# A minibinder against a Blautia G5 domain protein

The starting design is a 75-residue minibinder that lays one helix and one strand against its target, a G5 domain protein from Blautia. The target sequence may cover a single domain of that protein. All structures and binding changes described here are computed predictions, with no laboratory measurement behind them.

Target: MMKNKWKITAAAILGTAGILTAGYLYWCTTLDDKVIWKDVSINWVALQGKTIEAAEKAVQEQFKKDYQDSEITVSLAEKNYEVKIFPVLSLNASREIREAYRPGHGKWYVRGMDKIKLKDQEPVSLEILPKASEPEKLDEAIRKTGIEKVNTVKETTWDQDKTSRK

Starting design: QPKRPVRRLKNAENISDFLDEAMPDILEFINRGLPAIVLVKQPDGTYEGERIFILPDGTEITVTTRFPIEPARPQ

Backbone model:
Amino acid sequence: MMKNKWKITAAAILGTAGILTAGYLYWCTTLDDKVIWKDVSINWVALQGKTIEAAEKAVQEQFKKDYQDSEITVSLAEKNYEVKIFPVLSLNASREIREAYRPGHGKWYVRGMDKIKLKDQEPVSLEILPKASEPEKLDEAIRKTGIEKVNTVKETTWDQDKTSRK
Amino acid sequence: QPKRPVRRLKNAENISDFLDEAMPDILEFINRGLPAIVLVKQPDGTYEGERIFILPDGTEITVTTRFPIEPARPQ
């Protein structure tokens, strides 16, 4: 009977779909980890395979390597006062790291689809700029050089000249 | 040859006044130079920048940035 063949075919299709769904869901249960799946780098630091904590640390360590020797020189009266400014700088990549972590770490039954989607995505390279936003720290660092003891109006130089005339 | 980037200060009579008046400009100047370290992929030494402040009495204070640009970034 043609009706019976159609019902048998529909049942075979539904049974096959059920087996494939169960296999997919089982695969998703094996994908429970706490590492970044996305191929993303921040300031040339690769995040893939790192936990959020390890990624934060790696990005901050690279930030230190890049900027730890950053200096300004304040020049006055032919004297130079060098100021290390790394303590005035900060880098915040937490938002971008959490966004990189999101694929594979939402609903457990989406993990397999996330994994498949990520295989076809191009690597992402992000550049996050530090900021010098600590005016009080910069002010303190400049004053520690001793530059504030230099009078730009050289009354002491004038007094020295009078003393030298002796 | 471009003209020197000069900031004329209105009120600073000493170094402490200079720091108080010029701090926003110094921070802006530093922040303008910071991208060179992140964006440079080739060894070329250091980024250098200069900002000149002229106090009302004519005194010049120059702030120079020197940011090392490390050649060791992998490509």

Helix 1 of the binder presents I15, L19, M23, L27 and I30 to a largely nonpolar target surface that includes L76, I85, A132, P135, L138, I142 and I147. Near the end of this helix, binder N31 hydrogen-bonds to the backbone of target A132. Strand 4 runs alongside a target strand, with binder T62, T64 and R66 pairing backbone to backbone with target S75, T73 and E71. Binder loops reach target W44, D66 and Y67.

## The end of helix 1 and the paired strand

The first design makes the replacements N31F and I37L. Binder N31 rests on target A132 as well as bonding to its backbone, and I37, in the loop after the helix, lies against target D66 and Y67. The design is predicted to bind far worse than the start, which remains the best design so far.

F31 meets target L89, P130 and K131 instead of A132, and L37 has no lasting contact. Further up the helix, binder M23, L27 and I30 lose target P135, L138 and A132, respectively. A ring cannot make the amide's hydrogen bond and its bulk may shift the helix, although the two replacements are not tested separately.

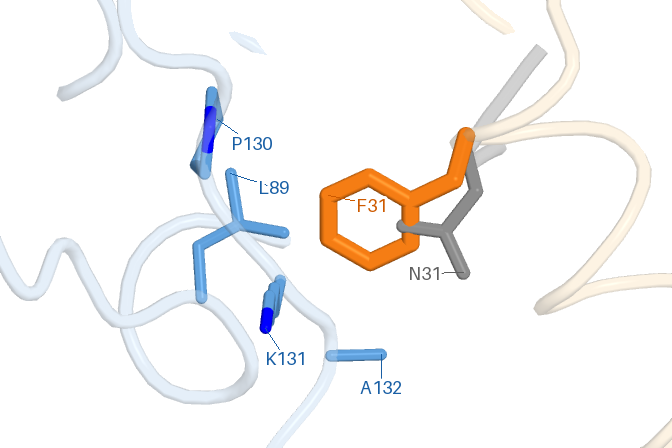
N31F beside target L89, P130, K131 and A132, with the old side chain in gray, the new one in orange and the target's residues in blue. The close-ups each come from a single predicted structure, whose polar contacts are dashed; some don't hold up in repeat predictions, and the text doesn't count them.

F67Y adds a hydroxyl to a strand 4 ring that sits against target S70 and I85. The modelled interface is essentially unchanged, and the replacement is not kept. Y67 touches the same residues, which suggests that the hydroxyl fits but adds little.

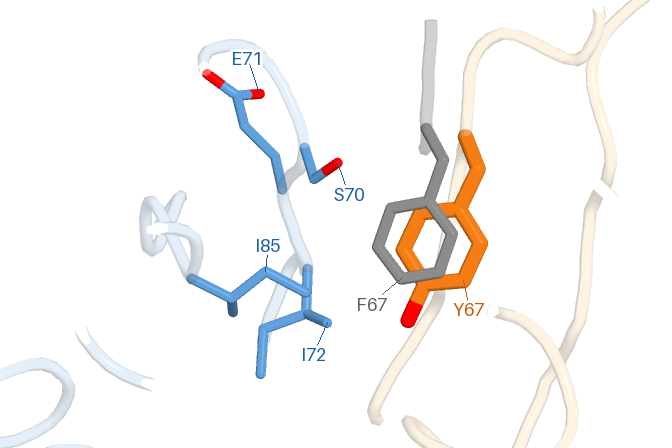
F67Y with target S70, E71, I72 and I85.

The next design combines I15V and L19W in helix 1 with T62H and V63W in strand 4. Binder I15 touches target L76, I147 and E148, and L19 touches I142 and R143. On the strand, T62 pairs with target S75, while V63 lies on I72 and V74. This is expected to be a much weaker binder and is dropped. It has no reliable placement on the target, so new contacts cannot be read. The tryptophans may crowd sites that held smaller side chains, but no single replacement can be blamed.

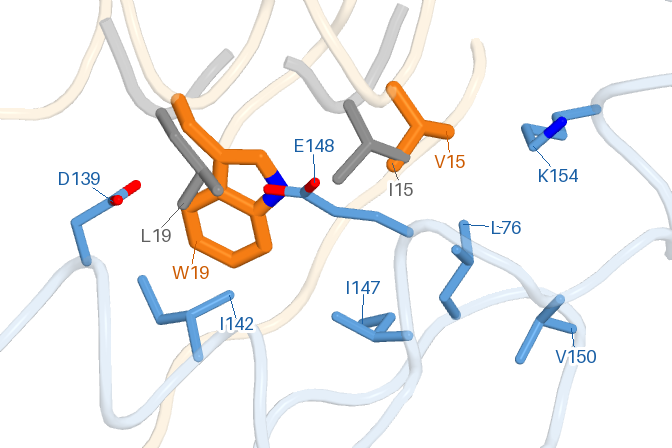
I15V and L19W among target residues including L76, D139, I142, I147 and E148.

E13D, L27P, T65E and F67I come together. Binder E13, in a loop, only grazes target T152, whereas L27 sits against A132, P135 and L138. In strand 4, T65 touches target I72, and F67 touches S70 and I85. The modelled interface deteriorates sharply, leaving the binder's position uncertain, and the starting design stands. Proline lacks the backbone NH that a helix needs, and E65 would bring a charge up to nonpolar target I72. Either could contribute to the loss.

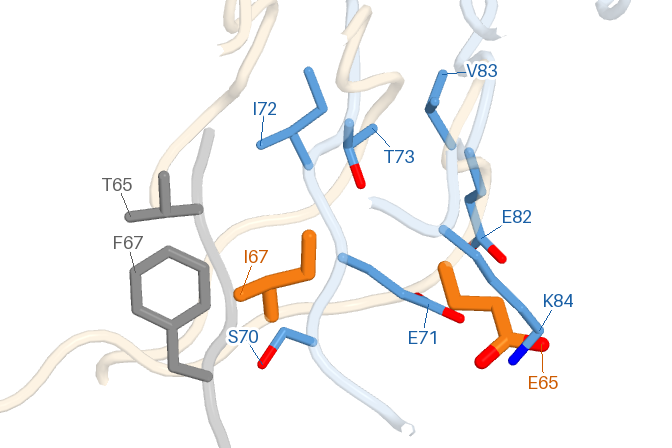
F67I and T65E, laid onto the earlier design's pose, near target residues including S70, E71, I72 and T73.

F67Q exchanges the ring on target S70 and I85 for a polar amide. The replacement is predicted to be harmless but brings no gain, so it is not carried forward. Q67 only brushes those residues. Binder L34 also loses its backbone hydrogen bond to target Y67, I37 leaves that same tyrosine, and R73 leaves target W44. Neither the ring nor these contacts appear essential.

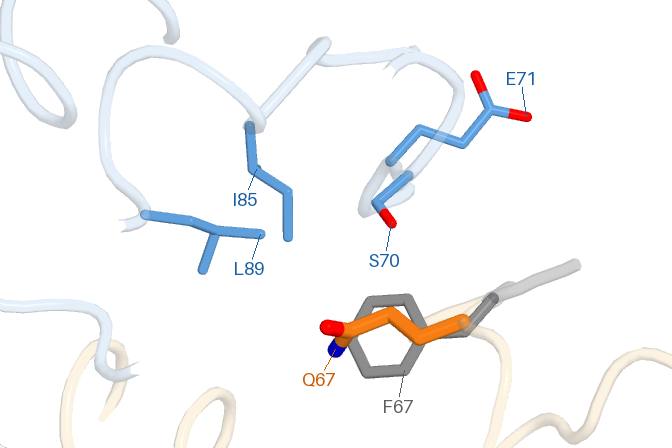
F67Q with target S70, E71, I85 and L89.

Another design pairs I37E with T65I. Binder I37 lies on target D66 and Y67, and T65 on target I72. The pair is predicted to strengthen binding and gives the new best design so far.

E37 makes no persistent contact, while I65 stays on target I72. Binder P68 gains target S70, I69 gains D66, and R73 forms a backbone hydrogen bond to E127. Against that, binder L34 loses target L89 and its bond to Y67, and R73 loses W44. Isoleucine keeps threonine's strand-favoring branched shape while offering a wholly nonpolar surface to target I72. That is a plausible source of the gain, though I37E may share in it.

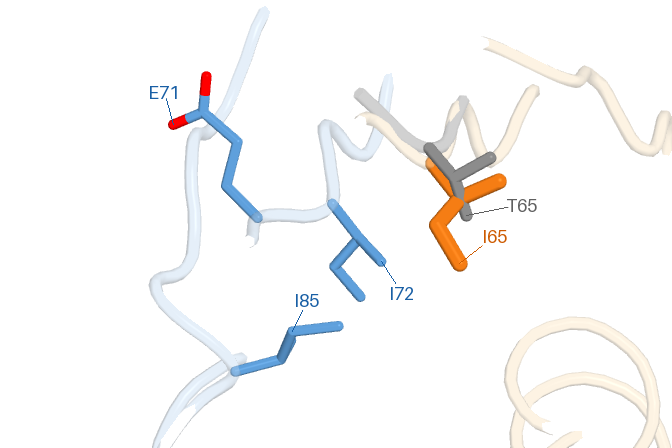
T65I with target E71, I72 and I85.

## Helix 1 and the loop after strand 4

I15Y, M23H, T62L and P68W are made on this new background. Binder I15 contacts target L76, I147 and E148, and M23 contacts P135, L138 and D139. Binder T62 pairs with target S75, and P68, just past the strand, rests on D69 and S70. The design is predicted to bind far worse and is set aside. No dependable bound arrangement emerges. Larger or more polar rings may fit poorly on the helix's contact face, but there are no contacts to confirm this.

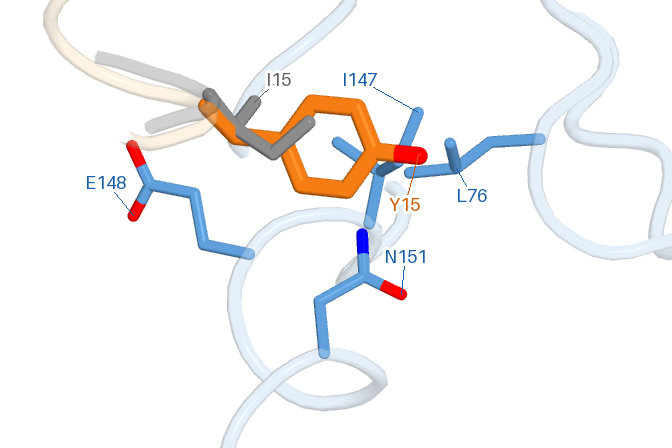
I15Y, laid onto the earlier design's pose, with target L76, I147, E148 and N151.

N31M and P68N replace the asparagine bonded to target A132 and the proline on target D69 and S70. Together they are predicted to weaken binding greatly, and neither is kept.

M31 touches target P130, K131 and A132 without the hydrogen bond. N68 hydrogen-bonds to both the backbone and side chain of target D69, and binder I65 gains target I85. Along the helix, however, M23 loses target P135, and L27 and I30 lose A132. The resemblance to the N31F design suggests that N31 helps seat the helix, although both designs carry a second replacement.

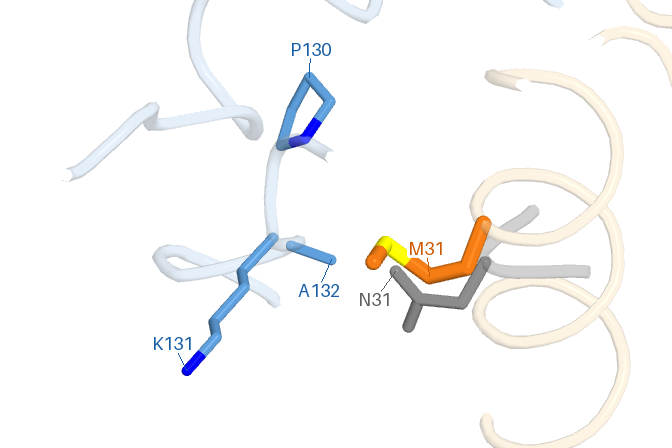
N31M with target P130, K131 and A132.

## Strand 3 and the tip of helix 1

R51N changes a strand 3 residue that has no regular contact with the target. Predicted binding stays about level, and R51 is retained. N51 makes no regular contact either, which probably explains why removing the charge matters so little.

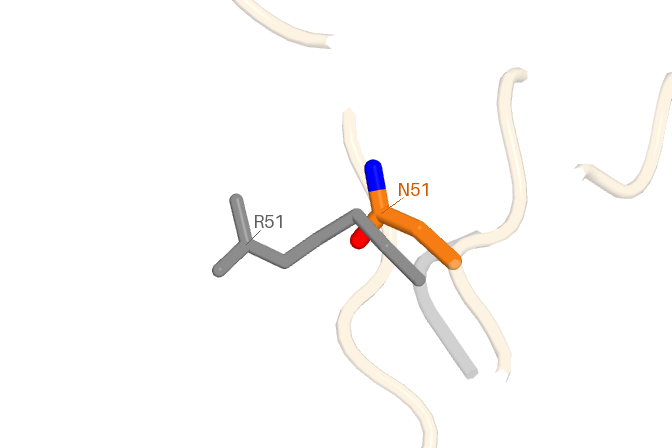
R51N, with no target residue close enough to be drawn.

P35A alters the tip of helix 1, where the proline lies against target L129. The modelled interface improves, and A35 joins E37 and I65 in the best design so far.

Alanine only skims target L129, but binder L34 regains target L89 and I65 gains I85. Removing the rigid ring and restoring a backbone NH may let the helix end settle more comfortably. The replacement is made alone, so it shows that a position can give up direct contact while the predicted interface benefits.

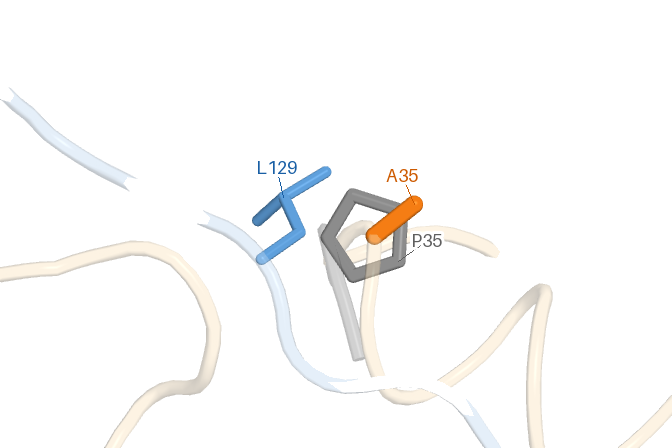
P35A beside target L129.

## The helix face and the terminal loops

L19R, R66F, A72L and Q75F are tried together. Binder L19 lies on target I142 and R143, and R66 has both backbone pairing and a salt bridge with target E71. In the binder's tail, A72 lightly touches target Y67, E127 and L129, and Q75 grazes W44. The result is expected to be a weaker binder and is not kept.

R19 preserves the packing and adds salt bridges to target D139 and E148, but target R143 loses its hydrogen bond with binder S16 and its salt bridge with binder D20. F66 keeps the backbone pairing and rests on target E71 without a salt bridge. L72 reaches target N43 and E127, and F75 reaches N43 and W44. The new arginine may disturb the like-charged target R143, though its effect cannot be separated from the others.

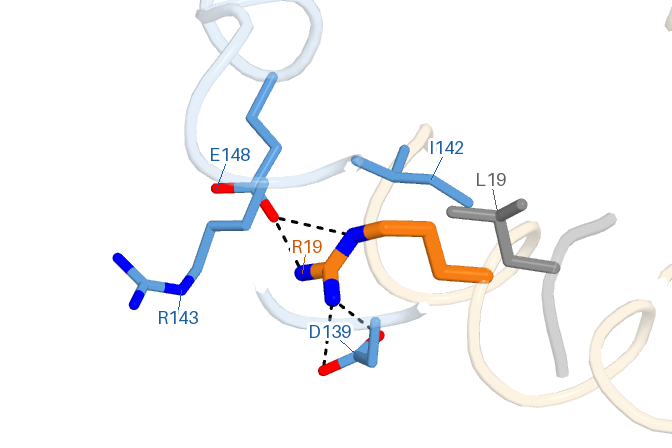
L19R with target D139, I142, R143 and E148.

R4P falls in the binder's N-terminal loop, where the arginine has no sustained target contact. It is predicted to be neutral and is not adopted. P4 also stays free of the target. Binder V63 loses target I72 and I65 loses I85, apparently at little cost.

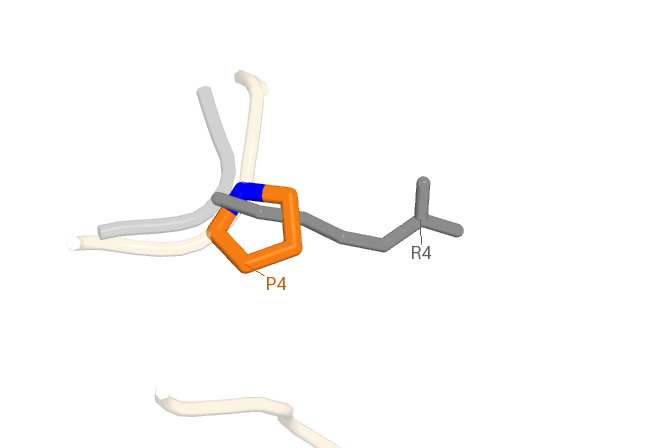
R4P, with no target residue near enough to be shown.

S16Q lengthens a helix 1 side chain that hydrogen-bonds to target R143. The design is predicted to bind about as well as the best design so far, so S16 stays. Q16 bonds to the same arginine, suggesting that this site accepts polar partners of different lengths.

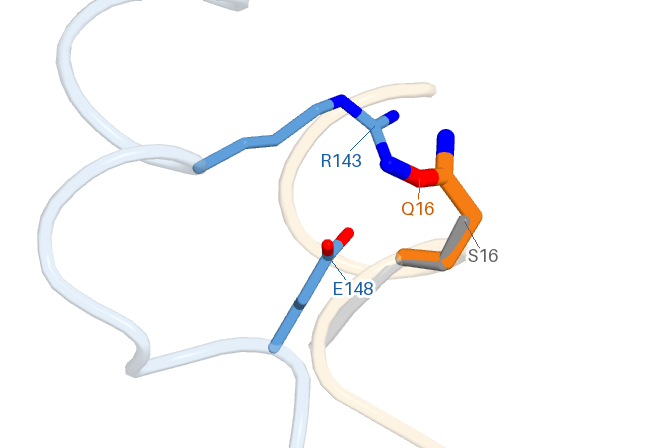
S16Q with target R143 and E148.

## The helix end, strand 4 and neighboring loops

The next replacements are L27K, L34F, T62I and P74R. Binder L27 sits on target A132, P135 and L138, and L34 among Y67, L89, P130 and K131. Binder T62 pairs with target S75, and P74 in the tail rests on W44. The combination is predicted to be harmful and is discarded.

K27 retains only target A132, and R74 has no stable contact. F34 keeps the leucine's partners, and I62 keeps the backbone pairing. Binder M23 loses target P135, N31 no longer lies against A132, and I65 loses I85. A charged lysine on a nonpolar patch is a reasonable suspect, although the lost contact with target W44 or the larger F34 could also matter.

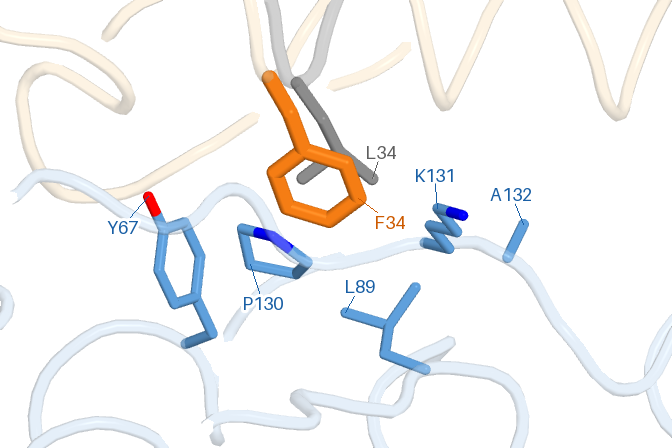
L34F with target Y67, L89, P130, K131 and A132.

V6I, A36G, I65L and P68V form another design. Neither V6 in strand 1 nor A36 in the loop after helix 1 contacts the target consistently. Binder I65 touches target I72 and I85, and P68 touches D69 and S70. The design is predicted to bind better, and all of its replacements are kept.

I6 and G36 remain out of steady contact, L65 holds target I72 but not I85, and V68 only brushes D69. Binder I69 gains target Y67, while R66 loses its salt bridge with target E71. These contacts do not readily explain the gain. Adding a glycine and removing a proline may let the loops adjust, but no replacement is isolated.

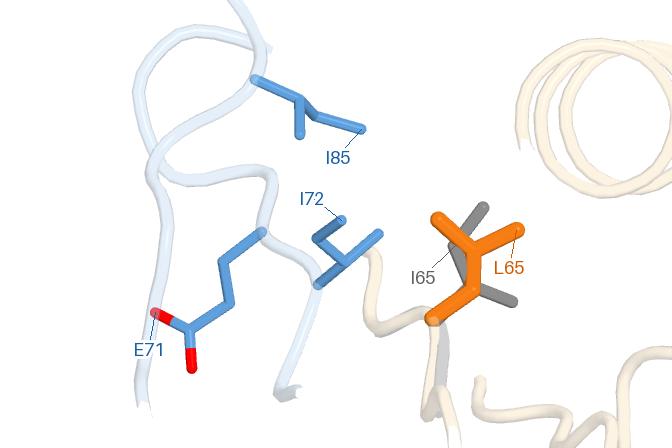
I65L with target E71, I72 and I85.

## The whole interface

That design is the best overall. It differs from the start by V6I, P35A, A36G, I37E, T65L and P68V, and it is predicted to bind far better, with a confidently modelled interface.

Final design: QPKRPIRRLKNAENISDFLDEAMPDILEFINRGLAGEVLVKQPDGTYEGERIFILPDGTEITVTLRFVIEPARPQ

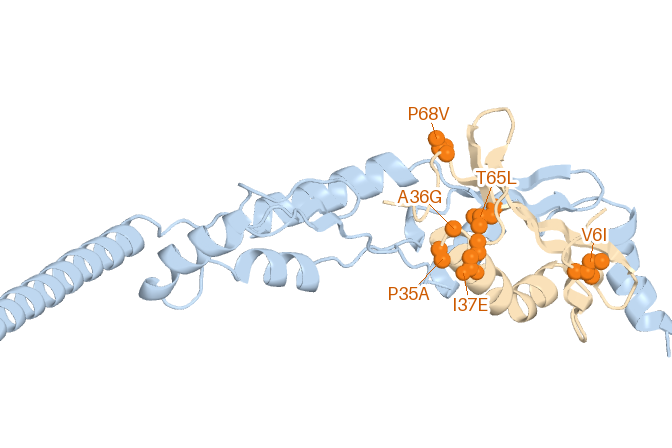
The final complex, with the target in pale blue, the binder in pale orange and the side chains that differ from the start as orange spheres.

Against this target, the predictions favor a nonpolar helix face beside a paired strand. On the binder's helix, that means medium-sized hydrophobic side chains at I15, L19, M23, L27, I30 and L34, with N31 bonding to the backbone of target A132. Serine or glutamine at binder position 16, together with D20, suits target R143. Alanine is favored over proline at position 35, the only gain traced to a single replacement.

On the strand, the predictions favor backbone pairing through binder positions 62, 64 and 66, with V63 and an aliphatic residue at 65, isoleucine or leucine, over target I72. Position 67 tolerates phenylalanine, tyrosine or glutamine. Beyond it, binder I69 covers target D66 and Y67, and the tail hydrogen-bonds to target E127 and S125.

The predictions argue against large nonpolar replacements for N31, proline or lysine at 27, arginine at 19, glutamate at 65, and aromatic rings at 15, 19, 23 or 63. Each of these appears only alongside other replacements, so each is a caution inferred from a whole design.